Minibinder design against a putative bacterial pterin-4-alpha-carbinolamine dehydratase

Target sequence: MENKLLSSQEIQELRKSLPTWEEAEGKLVKRFKFTNFIEAFGFMTKIAIISESLSHHPEWTNIYSEVIIRLSTHDMGGITMLDYKLAKAIDAIKYE

Starting binder sequence: LKLKIDVELPPEMEAAIEMFAKEMSKLDRLVTVTPGDPKKDPDGFILVVSDAKGKKTMQMEGSAAKPPSFLRKPLPQ

In silico complex, binder last:
């Protein structure tokens, strides 16, 4: 089930396909760096569109040209298959 | 366009946020931008995306820590 909490073992297995994502504080975390604010916000716009289509949204921080994405399922208090699905979709976005 | 900006931001950042809000408006979402905690980040802002009922669907913490225009640095003598 997409809303089921994943065990640490399940997360480790799924993370083999997400080698650039870290696990921290019960969340999947990835940092992205861009040339400027406009490119960072363009990237975030693409994520926002995907997030609305999945009805699942990241926790995000934008510091000028840097974006930090943190994924978890708040209602479940941890990482679910839905977070994994969103992380995969984010990695599929073309960017530099 | 469903966008409310309650914080003064550099024009290029407002333009980027406006483009974001145009895409969100296509999904019938409202974007609001308010000041963040000045003790945490004096250049910080909070961007919230809300559905048509006013329910928050996304929240982002942002920062305009770097000025949008380049300041001339003093040249060595």
């Amino acid at each position: 089930m997409e809303n089921k909490l994943l065990s640490s073992q399940e997360i480790q297995e799924l993370r083999k396909s997400l080698p650039t994502w870290e696990e921290a504080e019960g969340k999947l975390v990835k940092r992205f760096k861009f040339t400027n604010f406009i490119e960072a916000f363009g990237f975030m716009t693409k994520i926002a569109i995907i997030s609305e289509s999945l009805s699942h949204h990241p926790e995000w921080t934008n510091i000028y040209s840097e974006v930090i994405i943190r994924l978890s399922t708040h209602d479940m208090g941890g990482i679910t298959m839905l977070d994994y699905k969103l992380a995969k979709a984010i990695d599929a976005i073309k960017y530099e | 366009l469903k966008l409310k900006i309650d914080v003064e931001l550099p024009p290029e950042m407002e333009a980027a946020i406006e483009m974001f809000a145009k895409e969100m408006s296509k999904l019938d979402r409202l974007v609001t931008v308010t000041p963040g905690d000045p003790k945490k980040d004096p250049d910080g802002f909070i961007l919230v995306v809300s559905d048509a009922k006013g329910k928050k669907t996304m929240q982002m913490e942002g920062s305009a820590a770097k000025p949008p225009s380049f300041l001339r640095k003093p040249l060595p003598q």

All structures and binding outcomes here are computed predictions, and none has been measured.

Trial 1. Ala16Glu, Glu23Gln and Lys66Asn: predicted binding deteriorates versus the baseline, the starting binder, which stays in place. In the binder's helix, Ala16 rests against target Phe37 and Ile38 and Glu23 against target Thr45, while loop residue Lys66 lies on target Tyr64. The variant has no reliable pose. A carboxylate beside two hydrophobic side chains is a plausible cause, though the three substitutions cannot be separated.

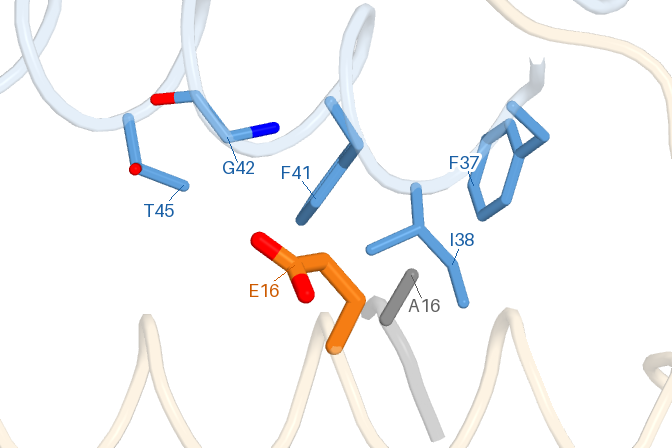
Ala16Glu near target Phe37, Ile38 and Phe41, with the old side chain gray, the new one orange and target residues blue. Only one of the repeated predictions is pictured each time, with dashes for its possible hydrogen bonds; some don't hold up in repeat predictions, and the text doesn't count them.

Trial 2. For Arg29Asn with Met58Ser, the predicted binding outlook is negative, and the baseline stands. Binder Arg29, in a loop, forms a salt bridge with target Glu52, and Met58, in strand 4, fits against target Ala48, Glu52, His57 and Trp60. The model cannot place the variant with confidence. Two short polar side chains probably supply neither the charge pairing nor the nonpolar bulk.

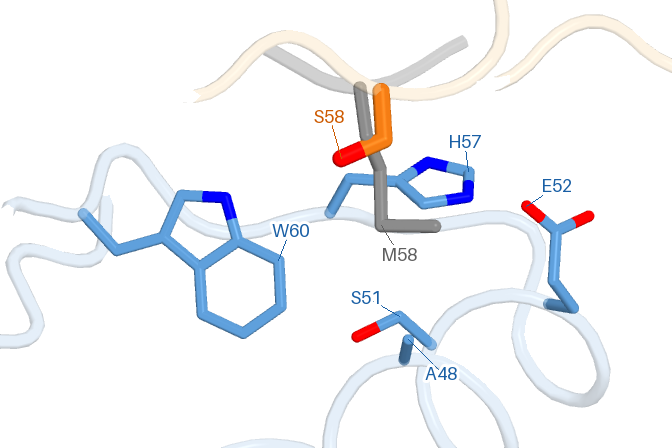
Met58Ser with target Ala48, Glu52, His57 and Trp60.

Trial 3. Arg29Met with Glu61Ile does essentially nothing to predicted binding, so neither is kept. Binder Met29 still touches target Glu52 but loses the salt bridge, which therefore looks dispensable here. Binder Ile61 retains the main-chain hydrogen bond to target Asn62, a bond that needs no particular side chain. Elsewhere, binder Met13 loses contact with target Tyr64.

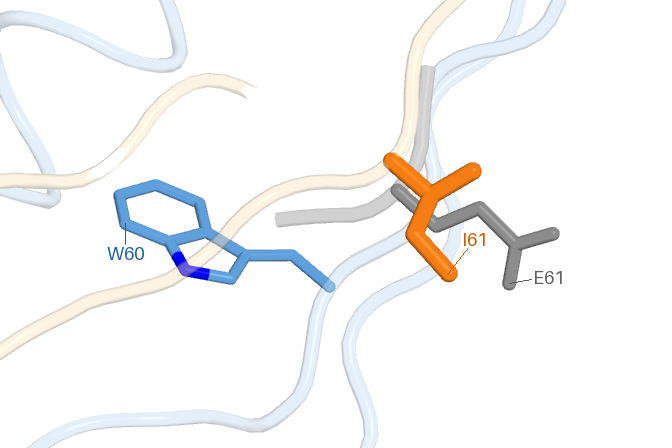
Glu61Ile beside target Trp60.

Trial 4. The Met24Ala, Val49Leu variant is expected to bind far more weakly than the baseline and is dropped. Helix residue Met24 leans on target Ala48, while Val49, in binder strand 3, only grazes target Glu52. No dependable complex emerges. Shrinking one side chain while enlarging the other may upset the packing between the binder's helix and sheet, but neither is tested alone.

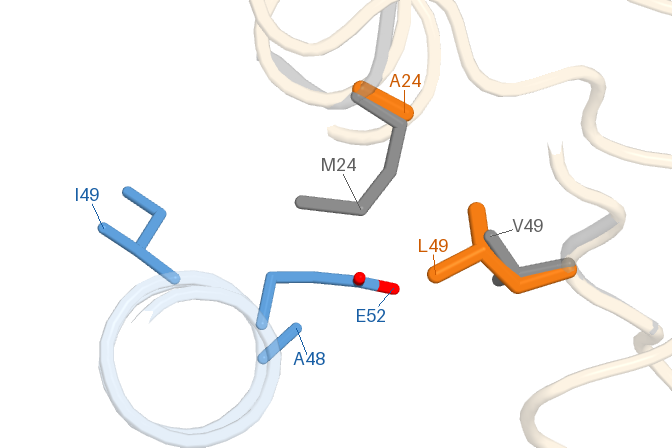
Met24Ala and Val49Leu laid onto the earlier pose, near target Ala48, Ile49 and Glu52.

Trial 5. Phe45Ala with Met58Gly is judged much worse than the baseline in predicted binding and is discarded. Binder Phe45, in strand 3, lightly brushes target Phe37, Phe41 and Asn62. Glycine at binder position 58 leaves no side chain to cover target Ala48 and Trp60, and it generally destabilizes strands. With no convincing pose to inspect, the loss of two large hydrophobic groups is the likely explanation.

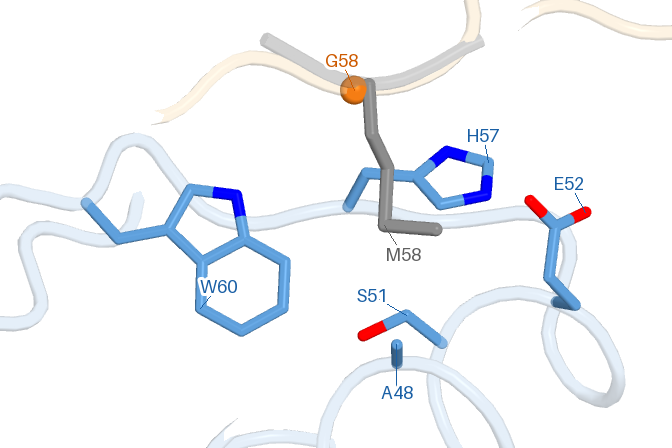
Met58Gly laid onto the earlier pose, with target Ala48, Glu52, His57 and Trp60.

Trial 6. Glu61Val with Ser63Arg is probably indistinguishable from the baseline in predicted binding, and the baseline remains. Both positions lie in binder strand 4 and keep their backbone hydrogen bonds, Val61 to target Asn62, and Arg63 to target Asn62 and Tyr64. As in trial 3, this stretch seems to pair through its main chain and tolerate quite different side chains.

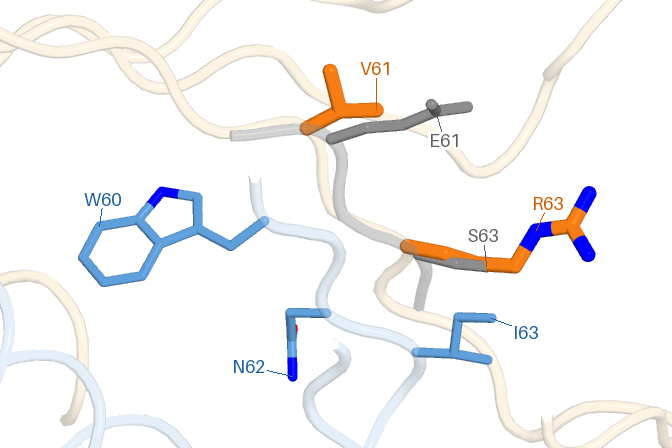
Ser63Arg and Glu61Val alongside target Trp60, Asn62 and Ile63.

Trial 7. Ala16Leu, Ser50Thr and Ala52Pro: modelled binding falls sharply, and the set is rejected. Binder Ala16 faces target Phe37 and Ile38, whereas Ser50 in strand 3 and Ala52 in the following loop make no lasting target contact. The variant's placement is uncertain. Proline could distort the binder's loop, but the contacts do not show which substitution is responsible.

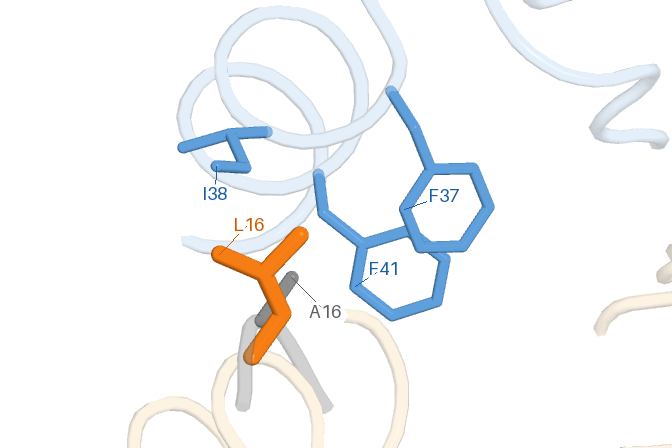
Ala16Leu laid onto the earlier pose, facing target Phe37, Ile38 and Phe41.

Trial 8. For Leu47Lys with Gln59Asp, the computed outlook is strongly negative, leaving the baseline unchanged. Binder Leu47, in strand 3, sits against target Phe41, and Gln59, in strand 4, just reaches target Trp60. The variant finds no settled binding mode. Lysine would bring a charge into a hydrophobic contact, and aspartate suits strands poorly, so either could contribute.

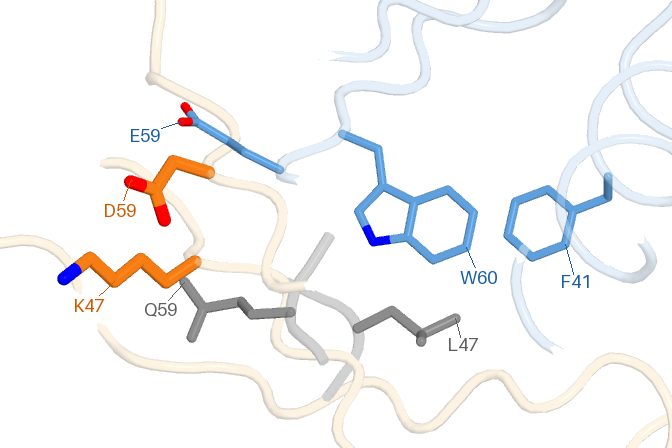
Leu47Lys and Gln59Asp laid onto the earlier pose, near target Phe41, Glu59 and Trp60.

Trial 9. Phe20Leu with Met60His greatly reduces predicted binding, and neither is carried forward. From the binder's helix, Phe20 covers target Phe41, Thr45 and Ala48; from strand 4, Met60 meets target Phe41, Met44 and Trp60. No trustworthy pose results. Leucine offers less surface than the ring and histidine is more polar than methionine, so the pair probably weakens one hydrophobic patch from two sides.

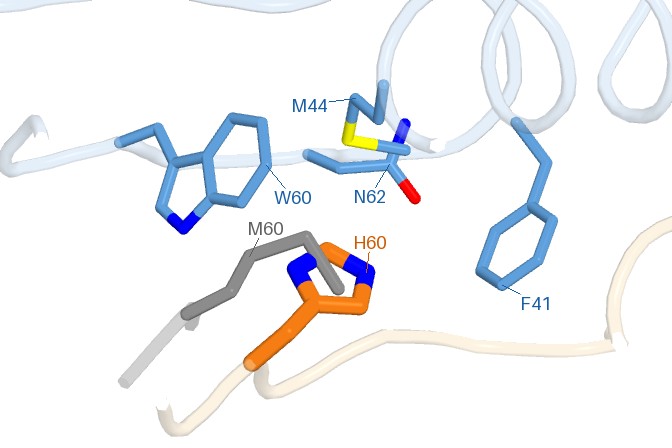
Met60His among target Phe41, Met44, Trp60 and Asn62.

Trial 10. The Phe20Gln, Arg29Tyr, Gly62Ser variant is predicted to bind more weakly than the baseline and is set aside. It cannot be positioned reliably. Glutamine replaces the ring on target Phe41 with a polar amide, tyrosine cannot form the salt bridge to target Glu52, and serine adds a side chain where binder Gly62 skims target Asn62. Since trial 3 tolerates losing that salt bridge, the missing ring is a reasonable suspect.

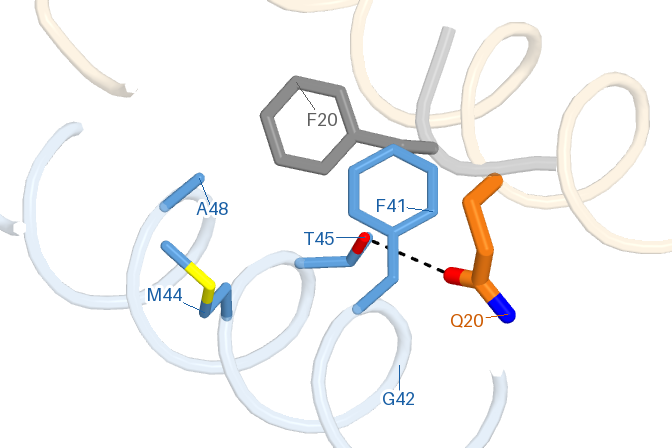
Phe20Gln with target Phe41, Met44, Thr45 and Ala48.

Trial 11. Met60Ile with Gly62Thr is judged better in predicted binding and becomes the baseline. Binder Ile60 keeps target Met44 and Trp60 but gives up target Phe41. Binder Thr62 now lies against target Phe37, Phe41 and Asn62, where glycine made only glancing contact. Both new residues are beta-branched and suit a strand, and threonine appears to fill space beside the aromatic rings, although their shares of the gain are unknown.

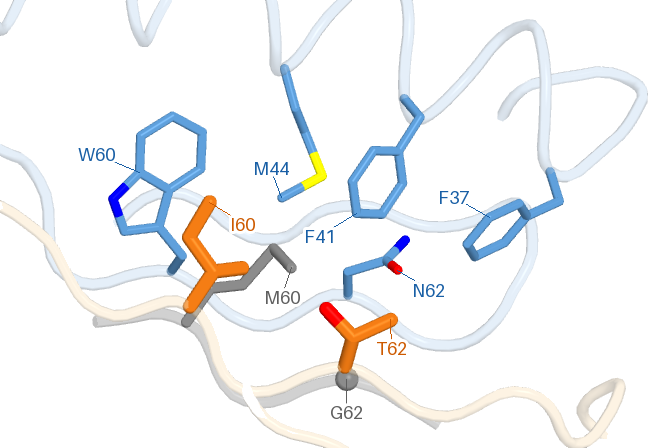
Met60Ile and Gly62Thr with target Phe37, Phe41, Met44, Trp60 and Asn62.

Trial 12. Met24Ala with Arg72Ala is probably a far looser binder than the new baseline in the prediction, and is not kept. Binder Met24 contacts target Ala48 and Ile49, and Arg72, in strand 5, has a hydrogen bond to target Arg31 involving the backbone. The variant yields no credible pose. Two long side chains are cut to methyl groups, and the contacts cannot say which matters more.

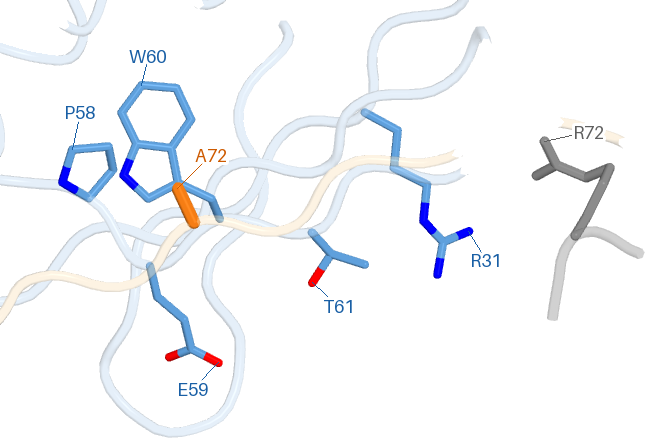
Arg72Ala laid onto the earlier pose, near target Arg31, Pro58 and Trp60.

Trial 13. Ala16Leu and Arg72Met: predicted binding improves greatly, and the pair enters the baseline. The pose shifts. Binder Leu16 contacts target Phe37 and Phe41, where alanine met Phe37 and Ile38. Binder Met72 trades the bond to target Arg31 for packing against target Pro58 and Trp60 and a main-chain hydrogen bond with Trp60. Binder Pro68 gains target Phe37 and Tyr64, including a backbone bond to the latter, while binder Ile17 and Leu47 leave target Phe41 and binder Phe45 leaves target Phe37. An uncharged, flexible methionine plausibly helps strand 5 settle along the target, but neither substitution is isolated. Leu16 also appears in trial 7, so its effect may depend on its partners.

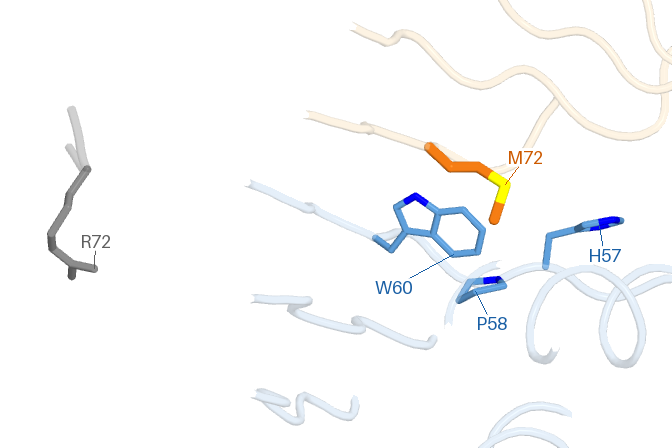
Arg72Met with target His57, Pro58 and Trp60, the old binder laid onto the new pose.

Trial 14. For Leu1Met, Met24Ala and Thr62Gly, the predicted outlook is positive, and all three join the baseline. Binder positions 1 and 62 have no persistent target contact before or after, Thr62 having lost its partners in the shifted pose. Binder Ala24 only grazes target Ile49, where methionine pressed on target Ala48 and Ile49. These contacts do not explain the gain. Ala24 also occurs in trials 4 and 12, but with other substitutions and before the shift.

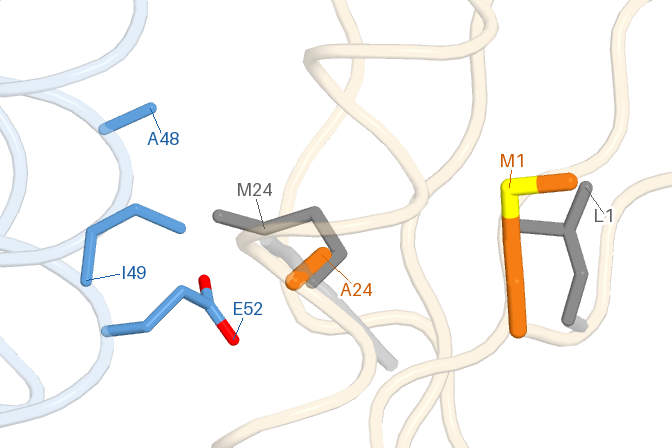
Met24Ala and Leu1Met, with target Ala48, Ile49 and Glu52.

Trial 15. Met58Trp with Met72Lys severely reduces computed binding, so the baseline holds. Binder Met58 nestles against target Ala48, Glu52 and His57, and Met72 against target Pro58 and Trp60. The model offers no firm placement for the variant. Tryptophan may be too bulky for the first site, and lysine returns a positive charge to a position that now faces nonpolar rings.

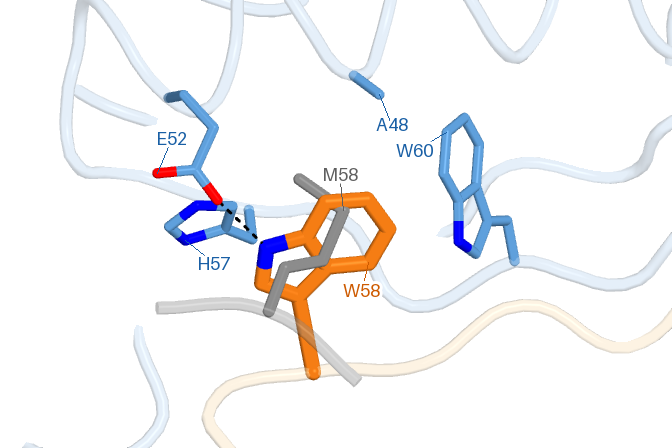
Met58Trp among target Ala48, Glu52, His57 and Trp60.

Trial 16. The Pro67Asp, Pro68Glu variant is expected to bind much more weakly than the baseline and is dropped. In the binder loop before strand 5, Pro67 rests on target Ile63 and Tyr64, and Pro68 on target Phe37 and Tyr64. The resulting pose is unreliable. Prolines stiffen a loop and pack well against aromatic rings, whereas two carboxylates would likely loosen it and resist burial.

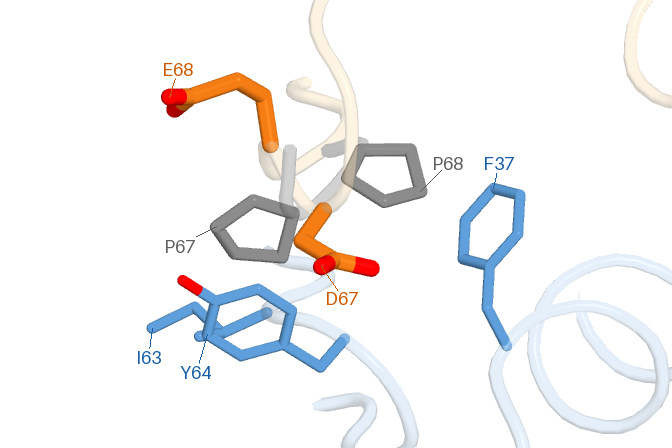
Pro68Glu and Pro67Asp near target Phe37, Ile63 and Tyr64.

Trial 17. Phe20Tyr with Met58Val is judged far worse in predicted binding, and the baseline is retained. Binder Phe20 still covers target Phe41, Thr45 and Ala48, with Met58 nearby on target Ala48, Glu52 and His57. No well-defined complex is obtained. The added hydroxyl may lack room or a partner, and valine may be too short to replace methionine.

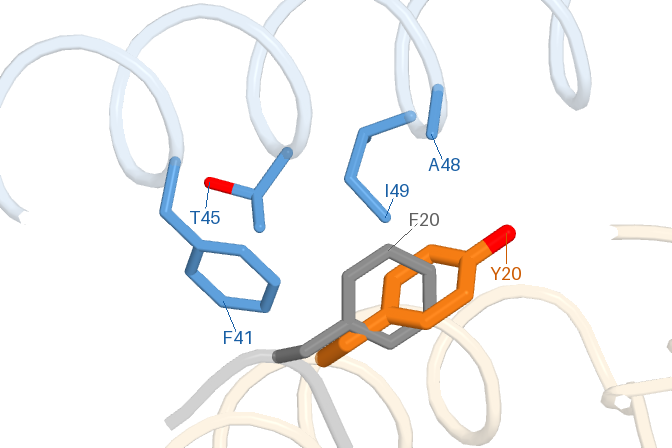
Phe20Tyr with target Phe41, Thr45, Ala48 and Ile49.

The best design is the one from trial 14, carrying Leu1Met, Ala16Leu, Met24Ala, Met60Ile and Arg72Met, with binder position 62 back to glycine. It is predicted to bind far better than the starting binder, and its interface is modelled with confidence.

Final sequence: MKLKIDVELPPEMEALIEMFAKEASKLDRLVTVTPGDPKKDPDGFILVVSDAKGKKTMQIEGSAAKPPSFLMKPLPQ

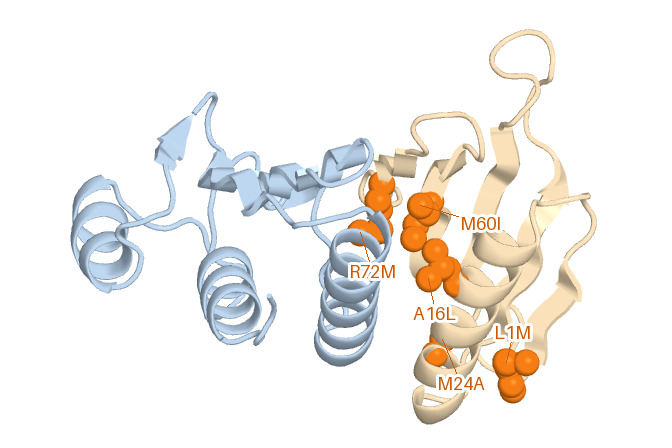
The final complex, with the target pale blue, the binder pale orange and side chains that differ from the start as orange spheres.

The predictions favor hydrophobic cover for the target helix running from Phe37 to Ala48. Binder Met13, Leu16, Phe20 and Phe70 provide it, with Ile60 on neighboring target Trp60. At target Ala48, Glu52 and His57, they favor the flexible, medium-sized binder Met58. Every variant replacing Phe20 or Met58 fares worse, though always alongside another substitution.

Along the target's exposed strand, the favored arrangement combines backbone pairing with nonpolar packing. Binder Phe70 pairs with target Asn62, Met72 pairs with target Trp60 while covering target Pro58, and Pro67 and Pro68 lie against target Tyr64. Target Glu52 takes a hydrogen bond from binder Thr57 and a salt bridge from Arg29, although the latter appears optional in the starting pose.

The predictions argue against charged or polar side chains on these hydrophobic patches, large size changes at binder position 58, and acidic replacements for the proline pair. They also favor judging each substitution in context, since Leu16 and Ala24 both occur in strongly disfavored variants as well as in the best design.